Q: Which surface of the SbtR-like C-terminal domain protein from Actinomycetes does this 78-residue minibinder cover? The two chains are below, each numbered from its first residue.
Target sequence: MAQDTPRQRLEAFVHGMIALQRDDPALNDAILRRYPDAAALVGVCDHSTKLGQTLVRDAHADGSLSPDFTADDLFSLLWLAGIASRDPHAPTGWQRVIERALEAGWTPPK
Starting binder sequence: SEILKKFRKFLREVLESGEFTEEDIERLIELAEEIEDEEFLKKFRKAYEKYEDIEKRIKAFISALGEYMMEQFEKEIQ

Structure prediction before any mutation:
């Protein structure tokens, strides 16, 4: 898309995944308490894994994302977001910390 | 989307109750039909038809919901 850059798509992916996790944490928690192995339903699943890998690859290819920021880093952040979103005692700033970690992954301006 | 919220709320209540009944299955199917999304309903009917065991049906419904939500999200990213 002429209006969407790899950076914009990866940013939308991260914000959207966090929003999905925050939209219904009570359901996600109920699922995981009953079926602990269902983490893929409330976190990173095969579907989101393939999409995230493609977005990181595209952002690496156009130079907007540092090669030091990997797909594994992305999914580690989303995994942490999933845990934090379901914990009613989580500090209120966890989403900002996740967002700052992603911000550090962009290639510095020249 | 309002009906999808009711579906998710009822599913949560079923999971928290710890008991799964045929009435619960019937109610989930009724809510899925009210969403009026053929892709969503197709996934739920497939899950229903694959298993007769109530708990396996509930697990399959959870998986179908997650897949649907990701497919909708993917359309928005692209």

A: It covers a mostly greasy, helical surface with a polar rim. On the target, A12, F13, M17, L20, L27 and I31 form the hydrophobic stretch; D23 and D24 supply negative charge at one edge, R34 and Y35 lie at another, and H47, S48 and L51 line a third. The binder reaches these with its helices 1 and 4, plus F20 in a loop. All structures and binding outcomes discussed here come from a structure prediction model, not from experiments.

Q: Take the starting design as the reference. What happens with K6E, F20Y, I58V and M70F together?

A: Predicted binding is much weaker, so the reference stays. In the reference, F20 packs against target R34, and M70 on helix 4 sits against M17, H47 and S48. Y20 loses R34, while F70 keeps M17 and S48 but swaps H47 for V44. The whole pose shifts, and helix 1 loses R8's salt bridge with D23 and the contacts of R8 and L11 with L27. Phenylalanine is bulkier and stiffer than methionine, which may crowd this spot, but the four mutations are not separated. K6 and I58 have no steady target contact before or after.

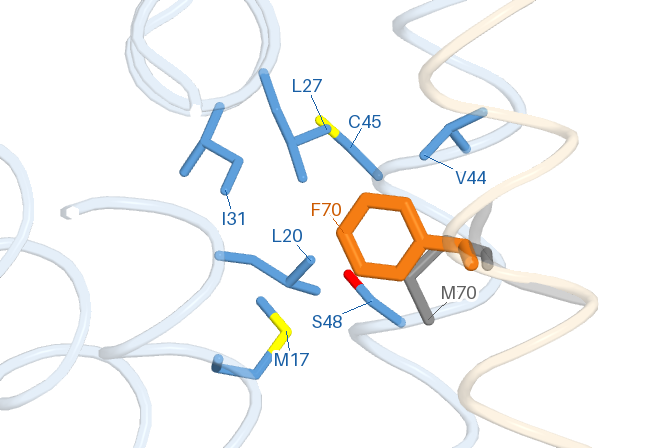
Close-up of M70F, with the old side chain gray, the new one orange and target residues including M17, V44 and S48 in blue. Throughout, dashed lines are the polar contacts of just the one model drawn; the discussion ignores those that don't recur across predictions.

Q: Now K6R, E55D, I62T and M70L on the same reference?

A: Predicted binding is essentially unchanged, and none of the four is carried forward. On helix 4, E55 forms a salt bridge with target R34 and a hydrogen bond to Y35; D55 only grazes both, as its shorter side chain might suggest. T62 keeps I62's contact with I31 but gives up Y35 and L41. L70 holds H47 and S48 and trades M17 for V44. Elsewhere, L15 gains contact with Y35, and the backbone of K59 gains a hydrogen bond to it.

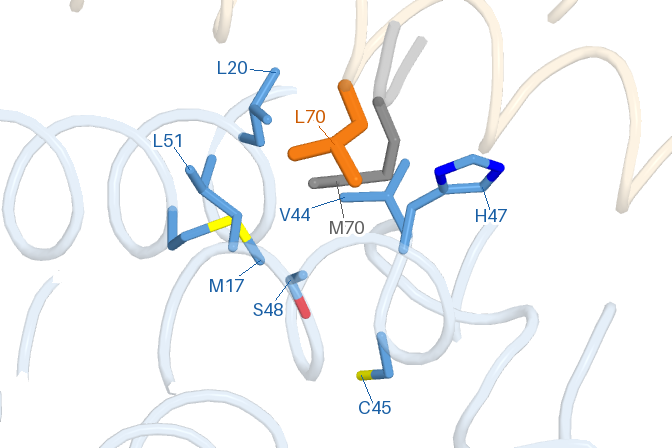
Close-up of M70L, with target residues including M17, V44, H47 and S48.

Q: What about just E55L and I62V?

A: This pair is predicted to be strongly damaging; the reference is kept. The model no longer settles on a reliable placement, so there are no new contacts to read. What is at stake is E55's polar link to target R34 and Y35, and I62's packing on I31, Y35 and L41. Leucine cannot pair with the positive charge of R34, a likely part of the problem, though I62V changes alongside it.

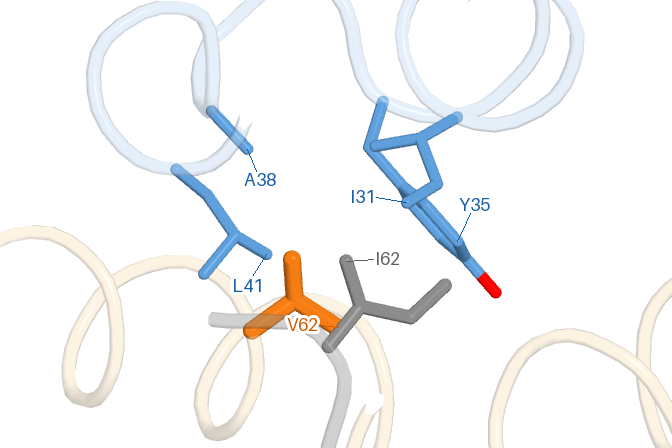
Close-up of I62V, with target residues I31, Y35, A38 and L41.

Q: Next, four mutations along helix 4: I62T, S63V, G66L and M69Q?

A: Predicted binding is stronger, and all four enter the reference. G66 has no side chain to offer the target, whereas L66 packs on I31 and L41. T62 retains I31 only, and neither V63 nor Q69 makes a steady contact. E55 loses its hydrogen bond and packing with Y35, while L15 and the backbone of K59 both reach that tyrosine. The new greasy contact from L66 plausibly helps, but the gain belongs to the set.

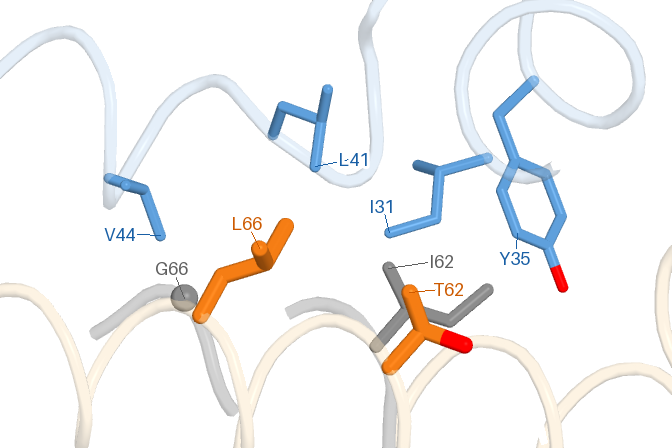
Close-up of I62T and G66L, with target residues I31, Y35, L41 and V44.

Q: With T62, V63, L66 and Q69 in the reference, how do R8M, T62S, F73Y and E74F fare?

A: The predicted effect is strongly negative, and the reference does not change. No dependable pose emerges. Before the change, R8 on helix 1 bridges to target D23 and D24, T62 touches I31, F73 fills a greasy patch of F13, G16, M17 and L20, and E74 hydrogen-bonds to H47. F73Y brings a polar hydroxyl to that greasy patch, which may be costly. The other three mutations could matter as much.

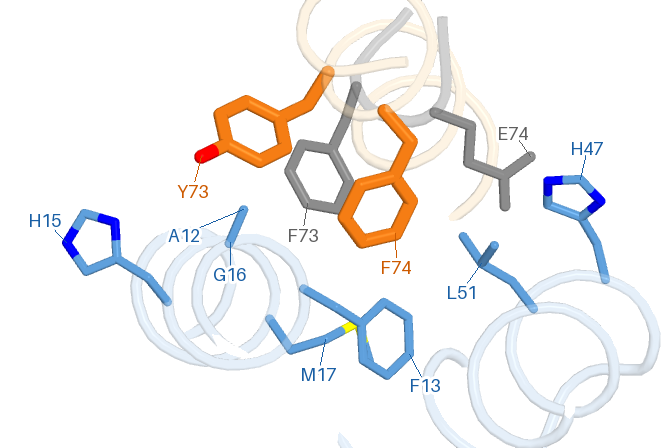
Close-up of F73Y and E74F, with target residues including F13, M17, H47 and L51.

Q: And L11P, R12Y, F20L and L65I?

A: By the model, this variant is far less likely to bind, so it is set aside. P11 loses L11's contact with target L27, and L20 loses F20's contact with R34. Y12 still touches A26 but leaves L27, and it picks up P25 and hydrogen bonds to D29 and R86. L15 drops A30 and I31, so helix 1 seems to have moved. Proline disfavors a regular helix, which would fit that disturbance; I65 has no steady contact.

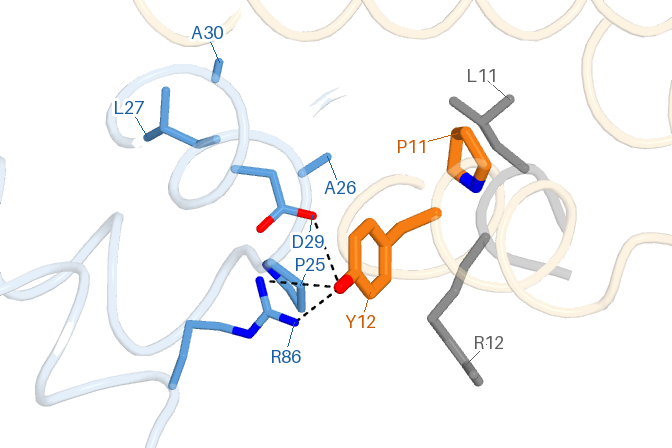
Close-up of R12Y and L11P, with target residues including P25, A26, L27, D29 and R86.

Q: Suppose the reference takes L15F, E67P, F73Y and I77T instead?

A: Predicted binding drops sharply, and the reference stands. The placement is too uncertain to give contacts. In the reference, L15 on helix 1 packs among A30, I31, R34 and Y35, and I77 near the end of helix 4 rests on F13. E67 touches nothing on the target, yet proline there could disrupt the helix that carries F73 and I77. That is an inference, since all four mutations arrive at once.

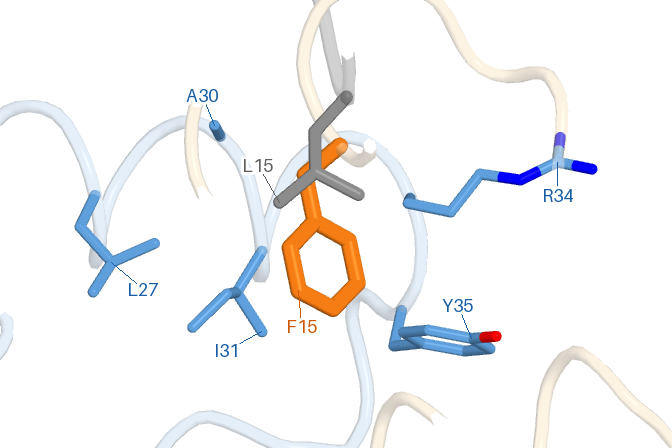
Close-up of L15F, with target residues L27, A30, I31, R34 and Y35.

Q: What do L15F, F20L, E55D and E74Q do?

A: They are predicted to be very damaging, and the reference is unchanged. Yet most contacts survive. F15 keeps all of L15's neighbors and adds L27; L20 still packs on R34; D55 keeps the salt bridge with R34, and its backbone hydrogen-bonds to Y35. Q74 bonds through its side chain to the backbone of H47 and stays against L51, losing only the packing on H47. R12 even gains a salt bridge with D24, though it leaves A26. These contacts do not explain so large a fall.

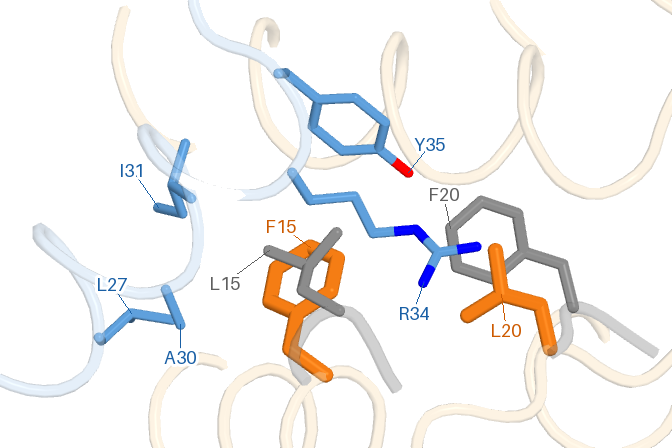
Close-up of L15F and F20L, with target residues L27, A30, I31, R34 and Y35.

Q: Try R12Y, F20H, E55N and E74K?

A: Predicted binding is far weaker, and nothing is carried forward. Y12 hydrogen-bonds to D24 and packs on D24, P25 and A26, but leaves L27. H20 loses R34, and so does N55, which lacks the negative charge of glutamate. K74 keeps L51 but not its link to H47. R8 and L11 also come away from L27, and R8 loses D23. New contacts from L66 to L27, Q69 to D24 and I77 to R9 evidently do not compensate in the model.

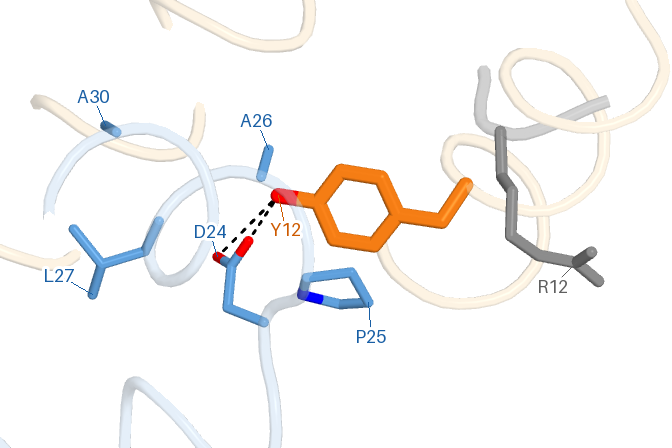
Close-up of R12Y, with target residues D24, P25, A26, L27 and A30.

Q: How does the pair K59E and F73L compare with the reference?

A: It is more likely to bind, by the model, and both mutations join the reference. At position 59 the hydrogen bond to target Y35 comes from the binder's backbone, so it survives the change of side chain; E59 also packs on Y35 and now A40. L73 is smaller than F73 and keeps G16 and M17 while releasing F13 and L20. Q69 takes up contact with L20, but L66 leaves L41 and E74 stops packing on H47. With contacts both won and lost, the reason for the gain stays open.

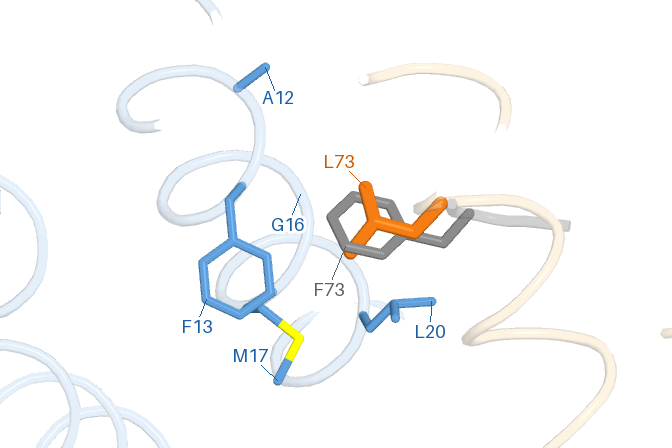
Close-up of F73L, with target residues A12, F13, G16, M17 and L20.

Q: With E59 and L73 in place, what follows from F20Y, E59S, L65A and I77T?

A: The prediction is much worse, and the reference holds. The model gives no trustworthy placement. In the reference, F20 lies on R34, E59 packs on Y35 and A40, L65 only brushes L27, and I77 packs on R9, A12 and F13. Threonine is smaller and more polar than isoleucine, so I77T probably gives that greasy end of the interface less to hold. It is one of four suspects.

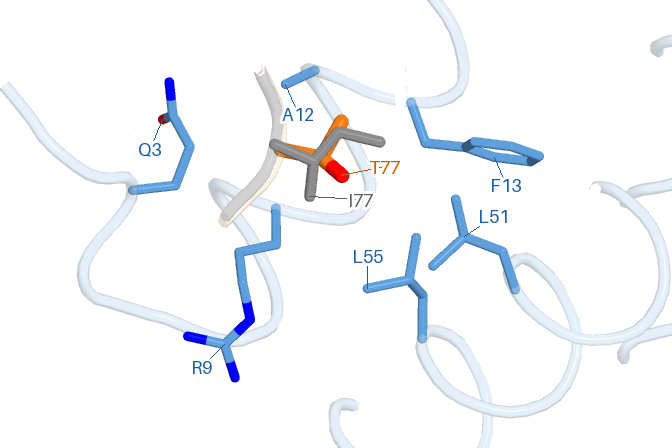
Close-up of I77T, with target residues including R9, A12, F13 and L55.

Q: Turn to helix 1, with L11E, R12Y and E16D, plus V63T on helix 4?

A: Predicted binding is greatly reduced, and the reference is retained. Again the pose cannot be relied on. L11 and R12 both pack on target L27 in the reference, with R12 also on A26; E16 merely skims A30, and V63 sits on A40. L11E sets a negative charge where a greasy side chain met L27, a poor match. The contribution of each mutation remains unknown.

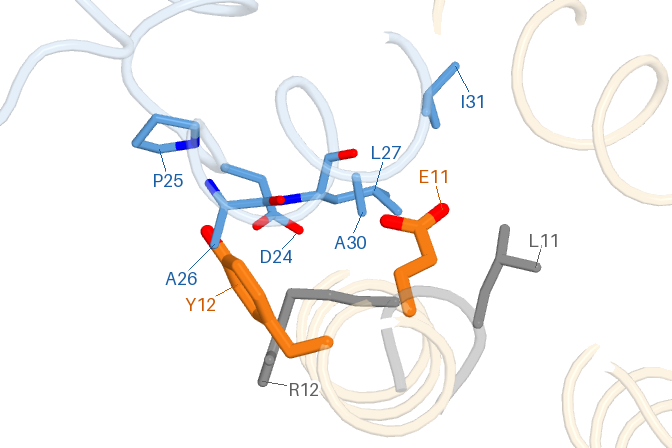
Close-up of R12Y and L11E, the variant laid onto the earlier design's pose, with target residues including D24, A26, L27 and I31.

Q: What about R8Y with L66H?

A: Predicted binding is weaker, a plain loss rather than a collapse, and the reference remains. Y8 still packs on L27 and touches D24, but gives up R8's salt bridge with D23. H66 loses the contacts that L66 makes with I31 and V44. T62 and E67 also lose a contact each, with Y35 and V44, while the backbone of I77 gains a hydrogen bond to that of Q3. Histidine is more polar than leucine and so probably suits I31 and V44 less well, but R8Y may share the blame.

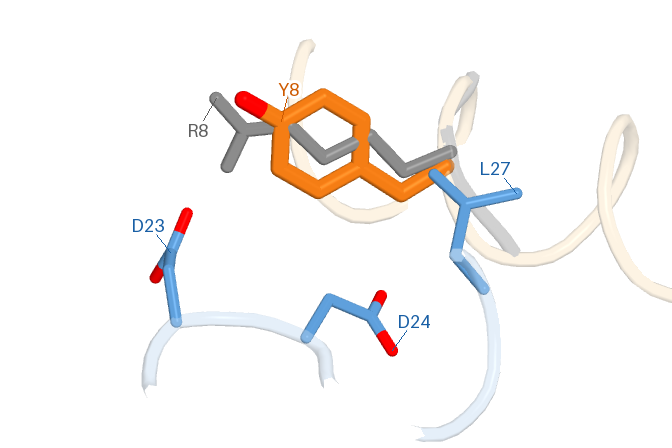
Close-up of R8Y, with target residues D23, D24 and L27.

Q: Does the reference accept L11R, E59D, Q69F and E76R?

A: No; the variant is predicted to be much less favorable, and the reference stays. Its placement is left unresolved. The residues at stake are L11 against L27, E59 beside Y35 and A40, and Q69 against L20; E76 has no steady contact. L11R places a positive charge against greasy L27, a plausible source of trouble, but the other changes cannot be excluded.

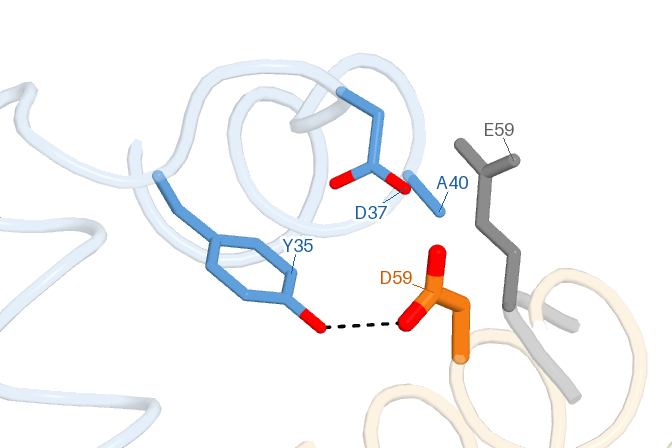
Close-up of E59D, with target residues Y35, D37 and A40.

Q: And R12W with E71D?

A: The pair is predicted to be tolerated, with binding about the same, so the reference is not replaced. W12 packs on A26 and L27 just as R12 does, and D71 brushes H47 as lightly as E71. Tryptophan's large greasy surface can plausibly stand in for the long arginine here. E16 also gains a salt bridge with R33, and I77 reaches L55, without a clear predicted benefit.

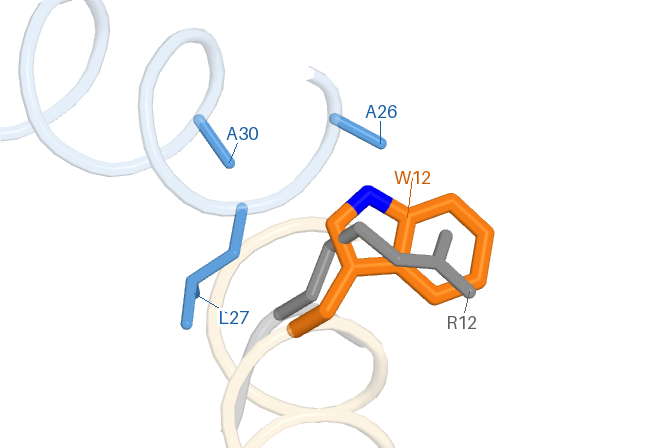
Close-up of R12W, with target residues A26, L27 and A30.

Q: Now R8M, I35V, R57K and M70L?

A: Predicted binding is improved, and all four become part of the reference. M8 gives up the salt bridge with D23 but packs on D24 and L27. L70 keeps H47 and S48 and lets go of M17. V35 on helix 2 and K57 on helix 4 touch nothing on the target, as before. E67 gains a hydrogen bond to H47, and I77 gains L55. Methionine's greasy side chain suits L27, which may offset the lost charge pair, though the improvement belongs to the four together.

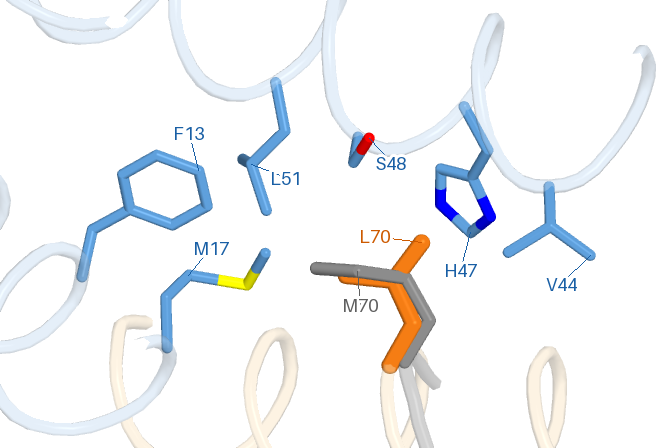
Close-up of M70L, with target residues including M17, V44, H47 and S48.

Q: With M8, V35, K57 and L70 included, what do F20I, I58F, L73Y and E74Y do?

A: They are predicted to be severely damaging, and the reference is kept. I20 still packs on R34, and F58 gains Y35. Y73, however, leaves M17 for H15 and A19, keeping G16 and adding a hydrogen bond to H15. Y74 loses both H47 and L51 and lands on F13. The pose shifts, and the backbone of E59 loses its bond to Y35. Tyrosine is larger than either residue it replaces, so crowding is a reasonable guess.

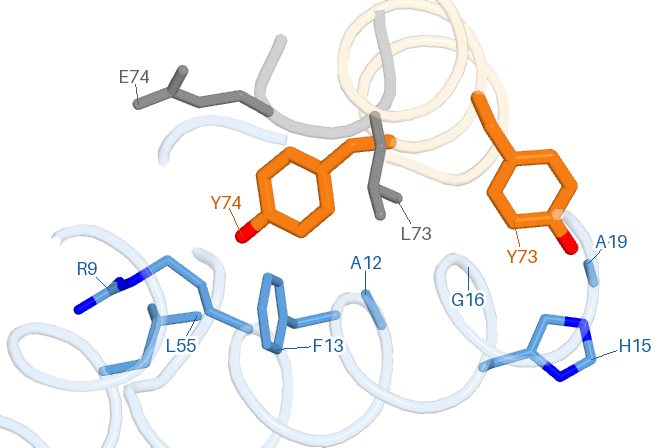
Close-up of L73Y and E74Y, with target residues including F13, H15, G16 and A19.

Q: What about F20K, L66G, E67S and L70P?

A: The predicted effect is strongly negative, so the reference is unchanged. There is no reliable new pose. At risk are F20's contact with R34, L66's with I31 and V44, E67's with V44 and H47, and L70's with H47 and S48. Proline within helix 4 could disturb the whole row, though G66 also removes a greasy side chain.

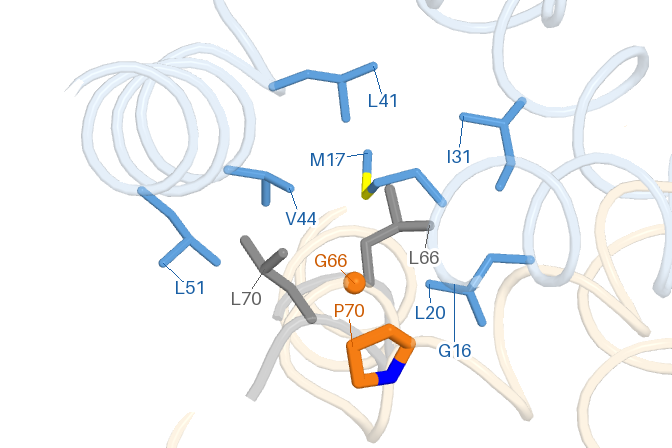
Close-up of L70P and L66G, the variant laid onto the earlier design's pose, with target residues including I31, V44 and L51.

Q: Which design is the overall best, then?
Final binder sequence: SEILKKFMKFLREVLESGEFTEEDIERLIELAEEVEDEEFLKKFRKAYEKYEDIEKKIEAFTVALLEYQLEQLEKEIQ

A: It is the reference as it now stands: the start plus R8M, I35V, R57K, K59E, I62T, S63V, G66L, M69Q, M70L and F73L. Its predicted binding is far stronger than the start's, and its interface is modelled with confidence.

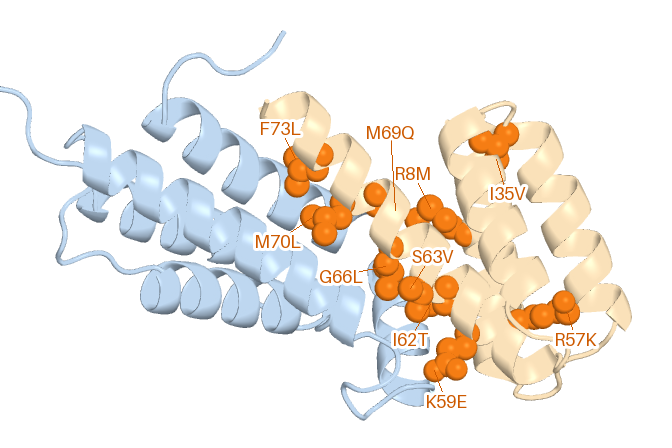
The whole final complex, target pale blue and binder pale orange, with side chains that differ from the start shown as orange spheres.

Q: So what does this target want from a binder?

A: The predictions favor two helices that lay greasy side chains along the target's hydrophobic stretch. On helix 1, keep leucine at 11 against L27; proline and either charge appear only in variants that fail badly. Leucine at 15 is the safer choice, since phenylalanine fares poorly in both its sets. Position 8 accepts methionine in the best design, and position 12 takes arginine or tryptophan, while tyrosine at 12 appears only in poor sets.

On helix 4, the predictions favor leucine at 66, 70 and 73, facing I31 and V44, then H47 and S48, then G16 and M17. Avoid tyrosine at 73 and proline at 67 or 70. Isoleucine at 77 suits A12, F13 and L55 better than threonine seems to. Threonine at 62 is enough to hold I31.

The polar rim matters too. Glutamate at 74 serves H47 and L51, and every replacement tried there sits in a much weaker variant. Glutamate at 59 is favored beside Y35 and A40. Phenylalanine at 20 is worth keeping against R34, as all its replacements fall in failing sets. At 55, losing the acid goes with large losses, although the best design no longer relies on a steady contact there. Most of these mutations were tested in groups, so they are leanings, not proofs, and real binding remains unknown.